Designing a minibinder for a capsular polysaccharide synthesis protein

The target is a capsular polysaccharide synthesis protein from Phocaeicola plebeius.

Target sequence: MCNCADILRMCLLYEHGGLWIDATVYVSQPIPEKVFQEPLFTVAANIDTDNISQAKWMGFILGSSPQGVLCSFARELFFQYWEKENKLLDYFLIDYVISIAKTNLASVRRSLNSIPTDHSQIFDLENMMNKAYNANSFKTLCEQQIFHKLSYKNKHAQYTNKGVRTLYHMLISK

Starting binder: ESRREILLGFLSVIFAIARRIEREHGEEPEEVSDEQLEEQVEEILEQMDKDPRLEEIFEIFAEEKPEIVELIKEQNEK

Computed backbone of the complex, before any changes:
């Protein structure tokens, strides 16, 4: 299995800058202009996780200035180590690369440490998808956070077991 | 241990890359103490126990380390 998205993300951000947002991310507010003014942007959460990131960054939402330090480092590591060996092409693990960068690149560490833990409900929209639609809960969540990680692996039902319209039903009924 | 020695070699190369990139961006690279280096080795070893993908990466690098080190030396001689 090839993990091309992780290296593609780093290379595109290196060449052009901007903001990478995985297709599974729902964006509930206009993205503030300040996001594009940061040399390195991501979101963070105060949640328990087994991921090396400890939720202090989210690889599926990553912004960078052109030729930024993190993206330069990730790109260089790929060309020095991963590209040299075909067995490794499927194992470019972006969160471990970011972890190494955080430890060894002071500017990356400063940027990541400055990110507020204001996306602790990053997975809550997904957890609501198969539940009965509640307009107040949906509105509140959308106002509290900008980015919401969904899953393409979960089945989303239009109706609950009791026949009530789900949040998913409401989202696709535009 | 042999894994520790291999990891130290990889980290020294990673440090060289990190320092070069940070200087190229106008930053002042940090000095890394022996204690900090040992902490990084221990963290990697711990993560290898938890994540089979990371252990497989290490085993592949361990087979190829002479070639990787030599290529990086050539790039860093400029």
């Amino acid at each position: 299995m090839c993990n091309c998205a992780d290296i593609l993300r780093m290379c595109l951000l290196y060449e052009h800058g901007g903001l990478w947002i995985d297709a599974t991310v729902y964006v509930s507010q206009p993205i503030p202009e300040k996001v594009f003014q940061e040399p390195l942007f991501t979101v963070a959460a105060n949640i328990d996780t087994d991921n090396i990131s400890q939720a202090k960054w989210m690889g599926f939402i990553l912004g960078s200035s052109p030729q930024g330090v993190l993206c330069s480092f990730a790109r260089e590591l790929f060309f020095q180590y991963w590209e040299k060996e075909n067995k490794l092409l499927d194992y470019f693990l972006i969160d471990y690369v970011i972890s190494i960068a955080k430890t060894n690149l002071a500017s990356v560490r400063r940027s990541l440490n400055s990110i507020p833990t204001d996306h602790s409900q990053i997975f809550d929209l997904e957890n609501m998808m198969n539940k009965a639609y509640n307009a107040n809960s949906f509105k509140t969540l959308c106002e509290q956070q900008i980015f919401h990680k969904l899953s393409y692996k979960n089945k989303h039902a239009q109706y609950t077991n009791k026949g009530v319209r789900t949040l998913y039903h409401m989202l696709i009924s535009k | 241990e042999s894994r520790r020695e291999i990891l130290l070699g990889f980290l020294s190369v990673i440090f060289a890359i990190a320092r070069r990139i940070e200087r190229e961006h106008g930053e002042e690279p940090e000095e890394v103490s022996d204690e900090q280096l040992e902490e990084q080795v221990e963290e990697i070893l711990e993560q290898m126990d938890k994540d089979p993908r990371l252990e497989e990466i290490f085993e592949i690098f361990a087979e190829e380390k002479p070639e990787i080190v030599e290529l990086i030396k050539e790039q860093n001689e400029k």

All structures and binding outcomes here are computed estimates, and none has been measured.

Q: Binder E30 touches target A106 and R109, binder E56 hydrogen-bonds to target Y91, and binder I60 rests on target K87 and L88. Are E30D, E56D and I60Y likely to make the binder stickier?

A: No, likely less sticky. The new tyrosine bonds to target E85 and the salt bridge to target R109 survives, but binder D56 loses its hydrogen bond, perhaps being too short. The parent sequence stays, as it does whenever no gain is predicted.

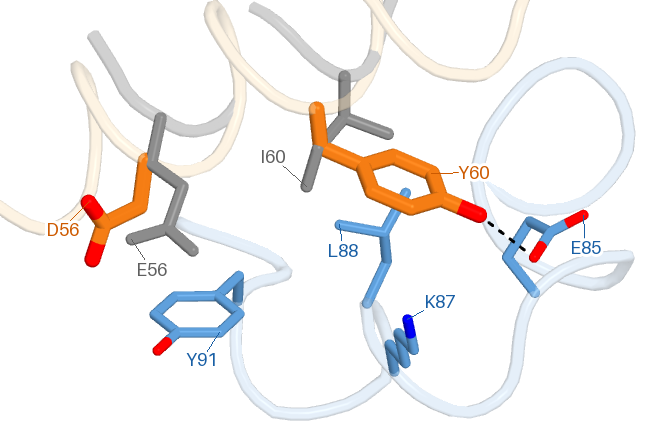
I60Y and E56D near target E85, K87, L88 and Y91, with old side chains gray, new ones orange and target residues blue. These views use one predicted model apiece and draw its polar contacts as dashes; only those that persist from model to model count as bonds in the text.

Q: Binder F15 touches target N104, binder R53 target Y91 and L93, and binder I68 target Y81. Briefly: F15V, R53H, I68F and binding?

A: They improve predicted binding, and all three enter the parent sequence. The histidine keeps target L93, the other two only graze their partners, and binder I14 gains target L77. These contacts do not readily explain the gain.

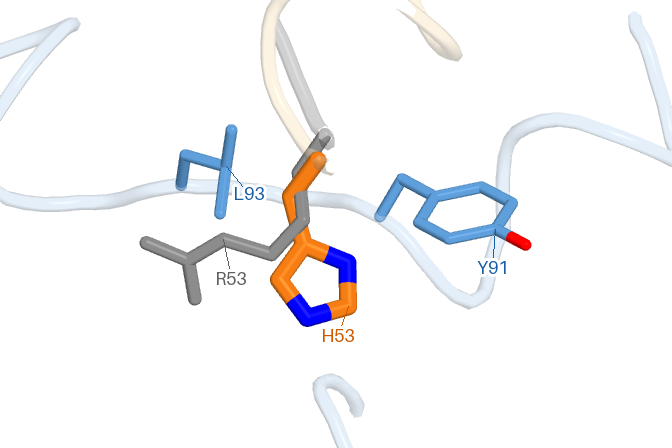
R53H near target Y91 and L93.

Q: Binder V32 grazes target N104, and binder Q47 lies against target I52 and Y96. How does the mutant with V32F and Q47E compare with the parent sequence?

A: It probably matches it. Phenylalanine settles against target N104, while glutamate keeps both of glutamine's partners, plausibly because their shapes are similar.

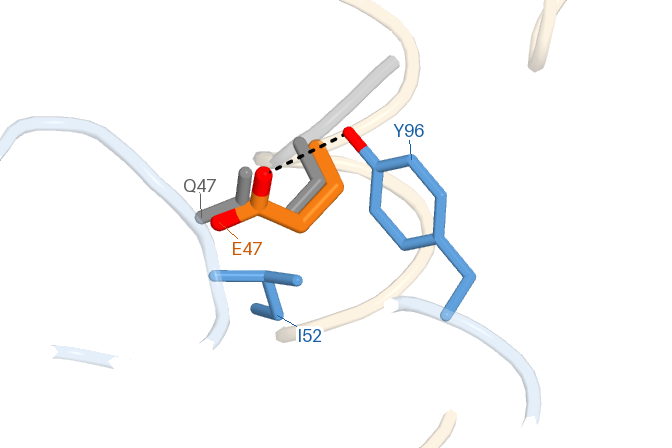
Q47E near target I52 and Y96.

Q: Binder loop residue D51 hydrogen-bonds to target Y96, and binder F68 grazes target Y81. Is complex formation favored or disfavored by D51Y and F68Y?

A: Disfavored, in the prediction. Binder Y51 trades target Y96 for the backbone of target D50, and binder Y68 makes only glancing contacts. A bulky ring may fit poorly where the small aspartate sits.

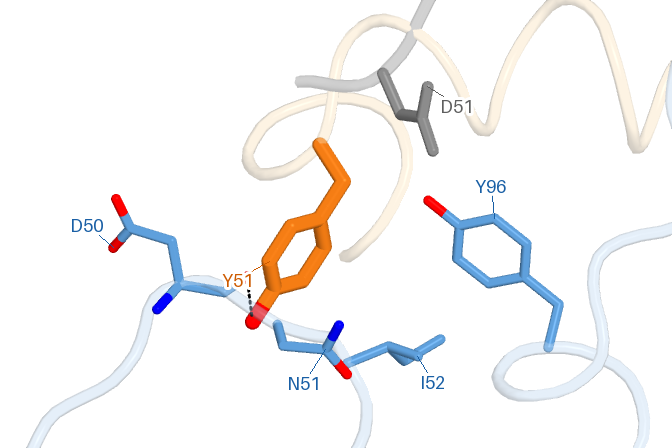
D51Y near target D50, I52 and Y96.

Q: Binder E24 and M48 lack steady target contacts, while binder E64 touches the like-charged target E85. Does the mutant with E24R, M48I and E64S represent an improvement?

A: No, a large predicted regression. Serine leaves target E85, arginine grazes target E76, and isoleucine stays off the interface. Binder helix 1 loses contacts with target F73, E76 and S107 while gaining others, which may outweigh any relief from repulsion.

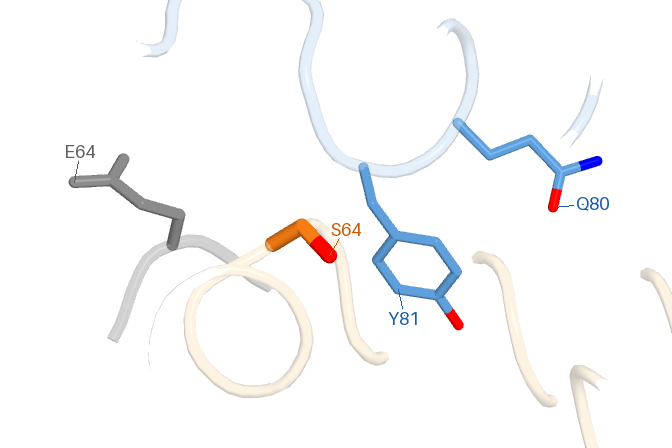
E64S near target Q80 and Y81, with the old binder laid onto the new pose.

Q: Binder A18 sits against target F73 and L105, binder E56 bonds to target Y91, and binder I60 touches target K87, L88 and Y91. Can you tell me whether A18N, E56D and I60F improve or worsen binding?

A: They greatly worsen predicted binding. No reliable complex emerges, so contacts cannot be read. A larger, polar asparagine may suit that hydrophobic spot badly, though the other substitutions could contribute.

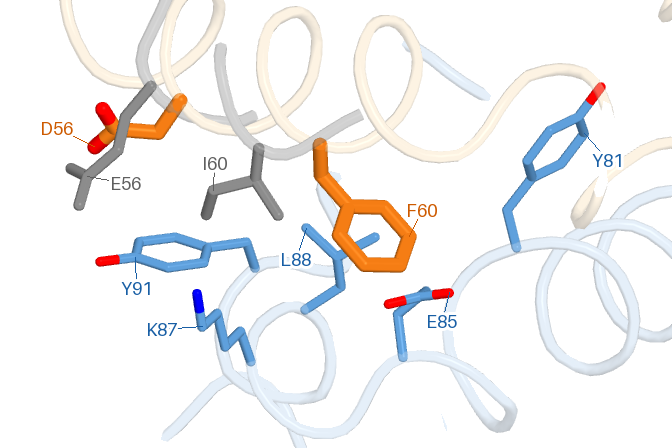
I60F and E56D near target K87, L88 and Y91, with the mutant laid onto the earlier design's pose.

Q: Binder V13 grazes target Y81, and binder F61 nestles against target Y81, W82 and L88. Are V13Y and F61L likely to make the binder stickier?

A: No, likely unchanged. Leucine retains only target Y81, while tyrosine adds a hydrogen bond to target Q80. Loss and gain may cancel.

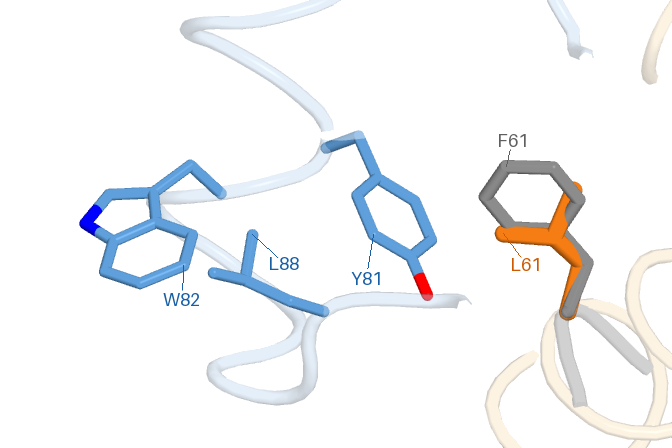
F61L near target Y81, W82 and L88.

Q: In binder helix 3, L54 touches target Y96, and F61 meets target Y81, W82 and L88. Briefly: L54I, F61M and binding?

A: No predicted effect. Methionine keeps target L88, and binder positions 51 and 54 both release target Y96. New contacts, including binder M48 against that tyrosine, may compensate.

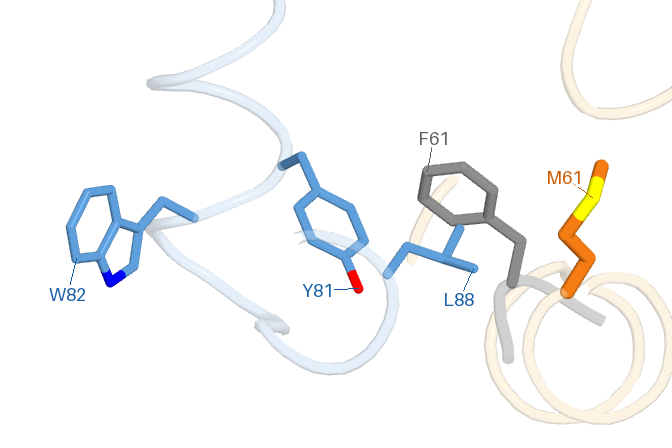
F61M near target Y81, W82 and L88.

Q: Binder H25 bonds to the target Q67 backbone and touches target V69, binder V32 grazes target N104, and binder L54 meets target Y96. How do H25A, V32N and L54Y fare against the parent sequence?

A: The mutant probably underperforms it by far. Alanine loses the hydrogen bond and asparagine has no steady partner. Tyrosine keeps target Y96, but the binder shifts and helix 3 loses target W82 and L93. The missing bond or the added bulk could be responsible.

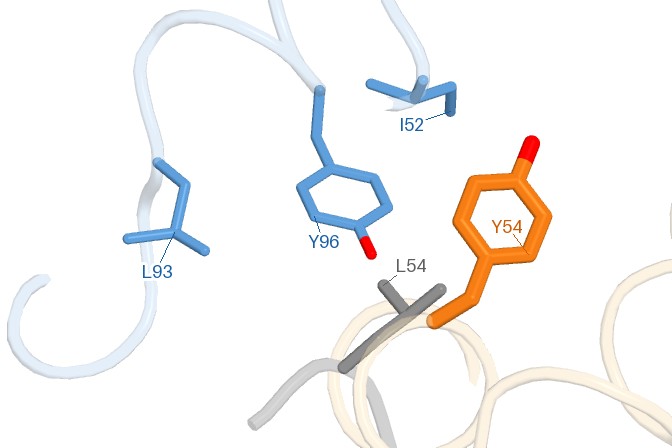
L54Y near target I52, L93 and Y96.

Q: Binder A18 touches target F73 and L105, while binder E43 has no steady target partner. Do A18L and E43Q favor or disfavor complex formation?

A: They are predicted to disfavor it. Leucine adds target I100 and A101, but other helix 1 residues lose contacts with target L77, Q80 and Y81. The larger side chain may wedge the helix away.

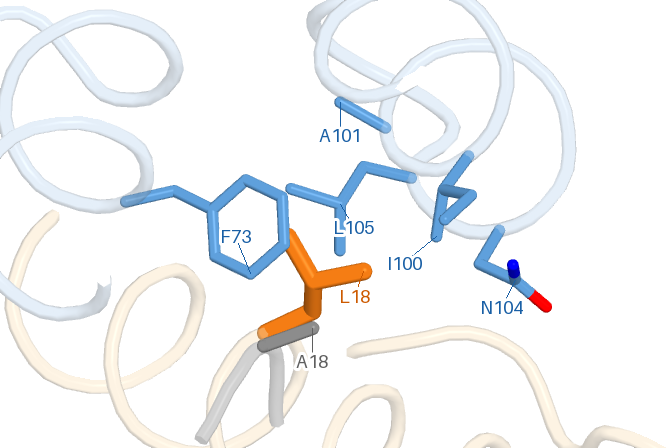
A18L near target F73, I100, A101 and L105.

Q: Binder I21 lies on target S72, F73 and E76, binder E30 pairs with target R109, and binder L54 touches target Y96. Are I21T, E30A and L54F an improvement?

A: No, a large predicted regression, without a trustworthy bound structure. Threonine offers less hydrophobic surface, alanine cannot form a salt bridge, and phenylalanine adds bulk. Any of these might matter.

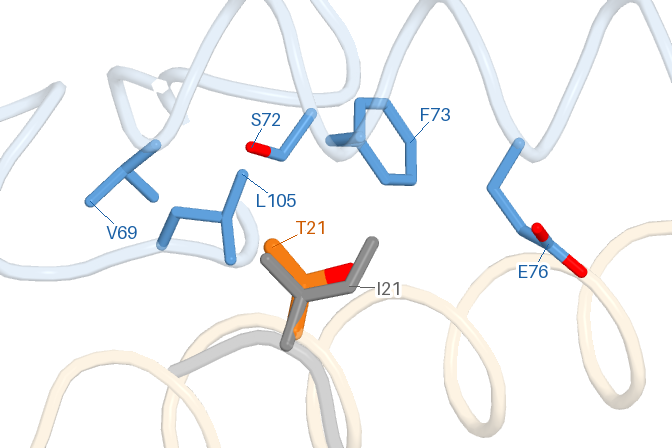
I21T near target S72, F73 and E76.

Q: Binder H25 bonds to the target Q67 backbone, binder Q47 touches target I52 and Y96, and binder D51 bonds to that tyrosine. Do H25K, Q47N and D51N improve or worsen binding?

A: They sharply worsen predicted binding, although both hydrogen bonds survive. The shorter binder N47 loses target Y96, and helix 1 sheds contacts with target F73, E76 and Q80, suggesting that poorer packing contributes.

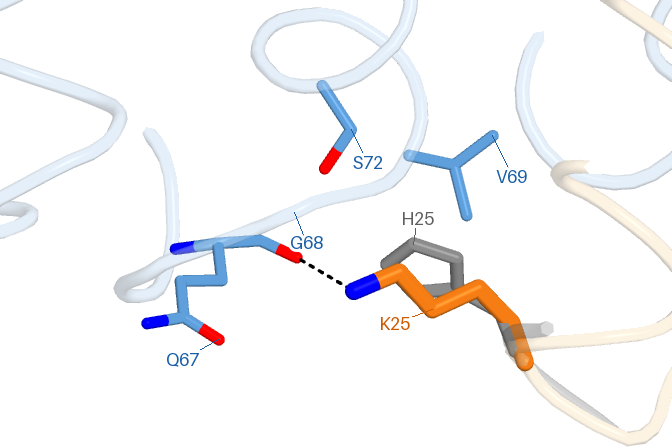
H25K near target Q67 and V69.

Q: Binder I14 contacts target F73, L77 and Y81, while binder Q40 and E56 hydrogen-bond to target N104 and Y91, respectively. Are I14V, Q40M and E56Y likely to make the binder stickier?

A: No, likely far less sticky. Valine touches target F73 and I100, methionine target T103, and tyrosine target Y91. Both hydrogen bonds disappear, and packing alone may not replace them.

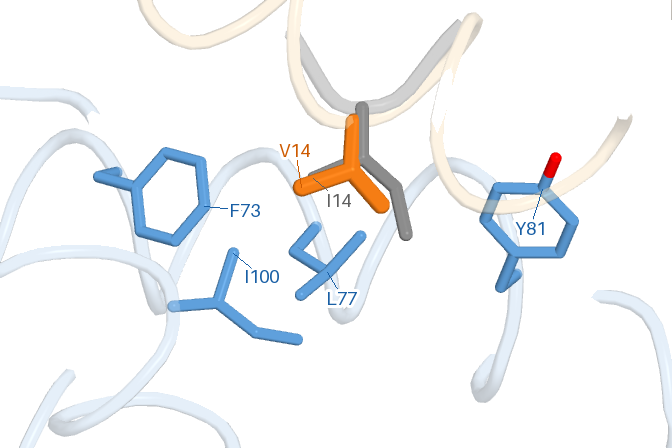
I14V near target F73, L77, Y81 and I100.

Q: Binder E22 hydrogen-bonds to the backbone of target A106 and S107, and binder D51 to target Y96. Briefly: E22L, D51A and binding?

A: They severely impair predicted binding, and the binder cannot be placed reliably. Neither new side chain can hydrogen-bond, which may leave polar target groups unsatisfied.

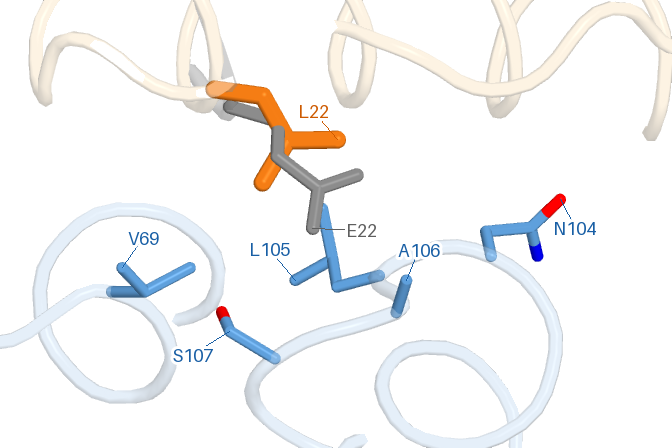
E22L near target L105, A106 and S107.

Q: Binder E24, in helix 1, and E67, in a loop, lack steady target contacts. How does the mutant with E24R and E67D compare with the parent sequence?

A: It probably outperforms it, and both substitutions are kept. Arginine only grazes target E76, and aspartate gains no partner. Charge attraction may help, though E24R also appears in the much poorer mutant with M48I and E64S, so it guarantees no gain.

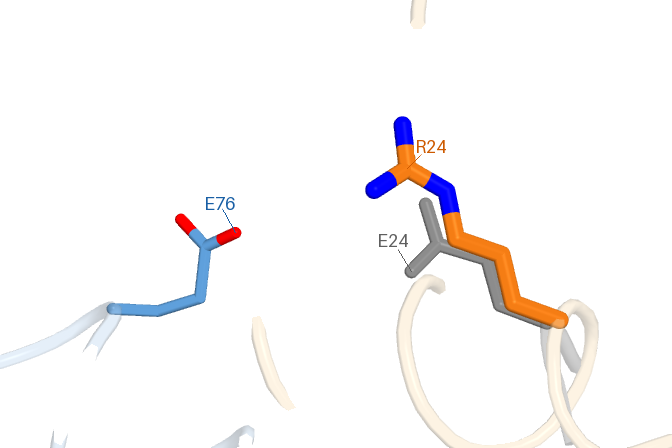
E24R near target E76.

Q: Binder P29 and M48 have no steady target partners, and binder L71 grazes target Q80. Is complex formation favored or disfavored by P29L, M48I and L71R?

A: Strongly disfavored, as modelled. The first two positions remain unengaged, while arginine approaches the positive target K84. Repulsion may contribute, as may changes in the binder's own loop shape or packing.

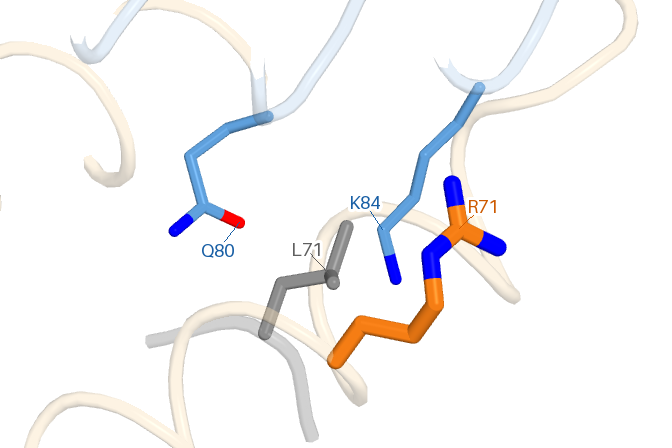
L71R near target Q80 and K84.

Q: Binder A18 fits against target F73, N104 and L105, and binder E64 lies near target E85. Do A18P and E64N represent an improvement?

A: No, a large predicted regression, with no dependable complex. Proline probably disrupts helix 1, though its effect cannot be separated from that of E64N.

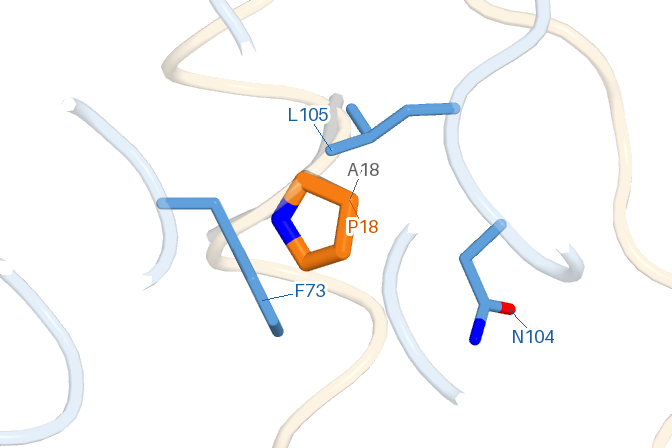
A18P near target F73, N104 and L105.

The best design carries F15V, E24R, R53H, E67D and I68F, and is predicted to bind far better than the start, with a confidently modelled interface.

Final binder: ESRREILLGFLSVIVAIARRIERRHGEEPEEVSDEQLEEQVEEILEQMDKDPHLEEIFEIFAEEKPDFVELIKEQNEK

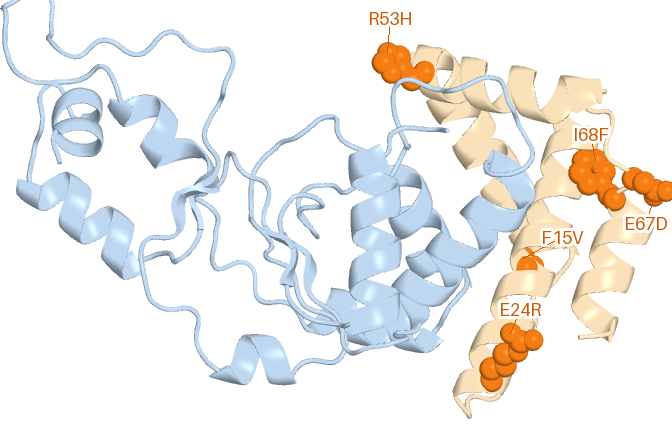
The final complex, with the target pale blue, the binder pale orange and substituted side chains as orange spheres.

The predictions favor a binder whose helix 1 covers target F73 with hydrophobic I14, I17 and I21 and a small A18. Binder helix 3 places hydrophobic L54, I57 and F61 along target Y81, W82, Y91, L93 and Y96. Isoleucine at binder position 54 and leucine or methionine at 61 appear tolerated in the combinations tried.

Around these patches, they favor binder R20, E27 and E30 pairing with target E76, R110 and R109, respectively, and hydrogen-bonding side chains at binder positions 22, 25, 40, 47, 51 and 56. The gains come from grouped substitutions at lightly engaged positions. They argue against enlarging binder A18, putting rings at binder position 54, stripping hydrogen-bonding groups or placing positive charge beside target K84, although each warning rests on mutants with several substitutions.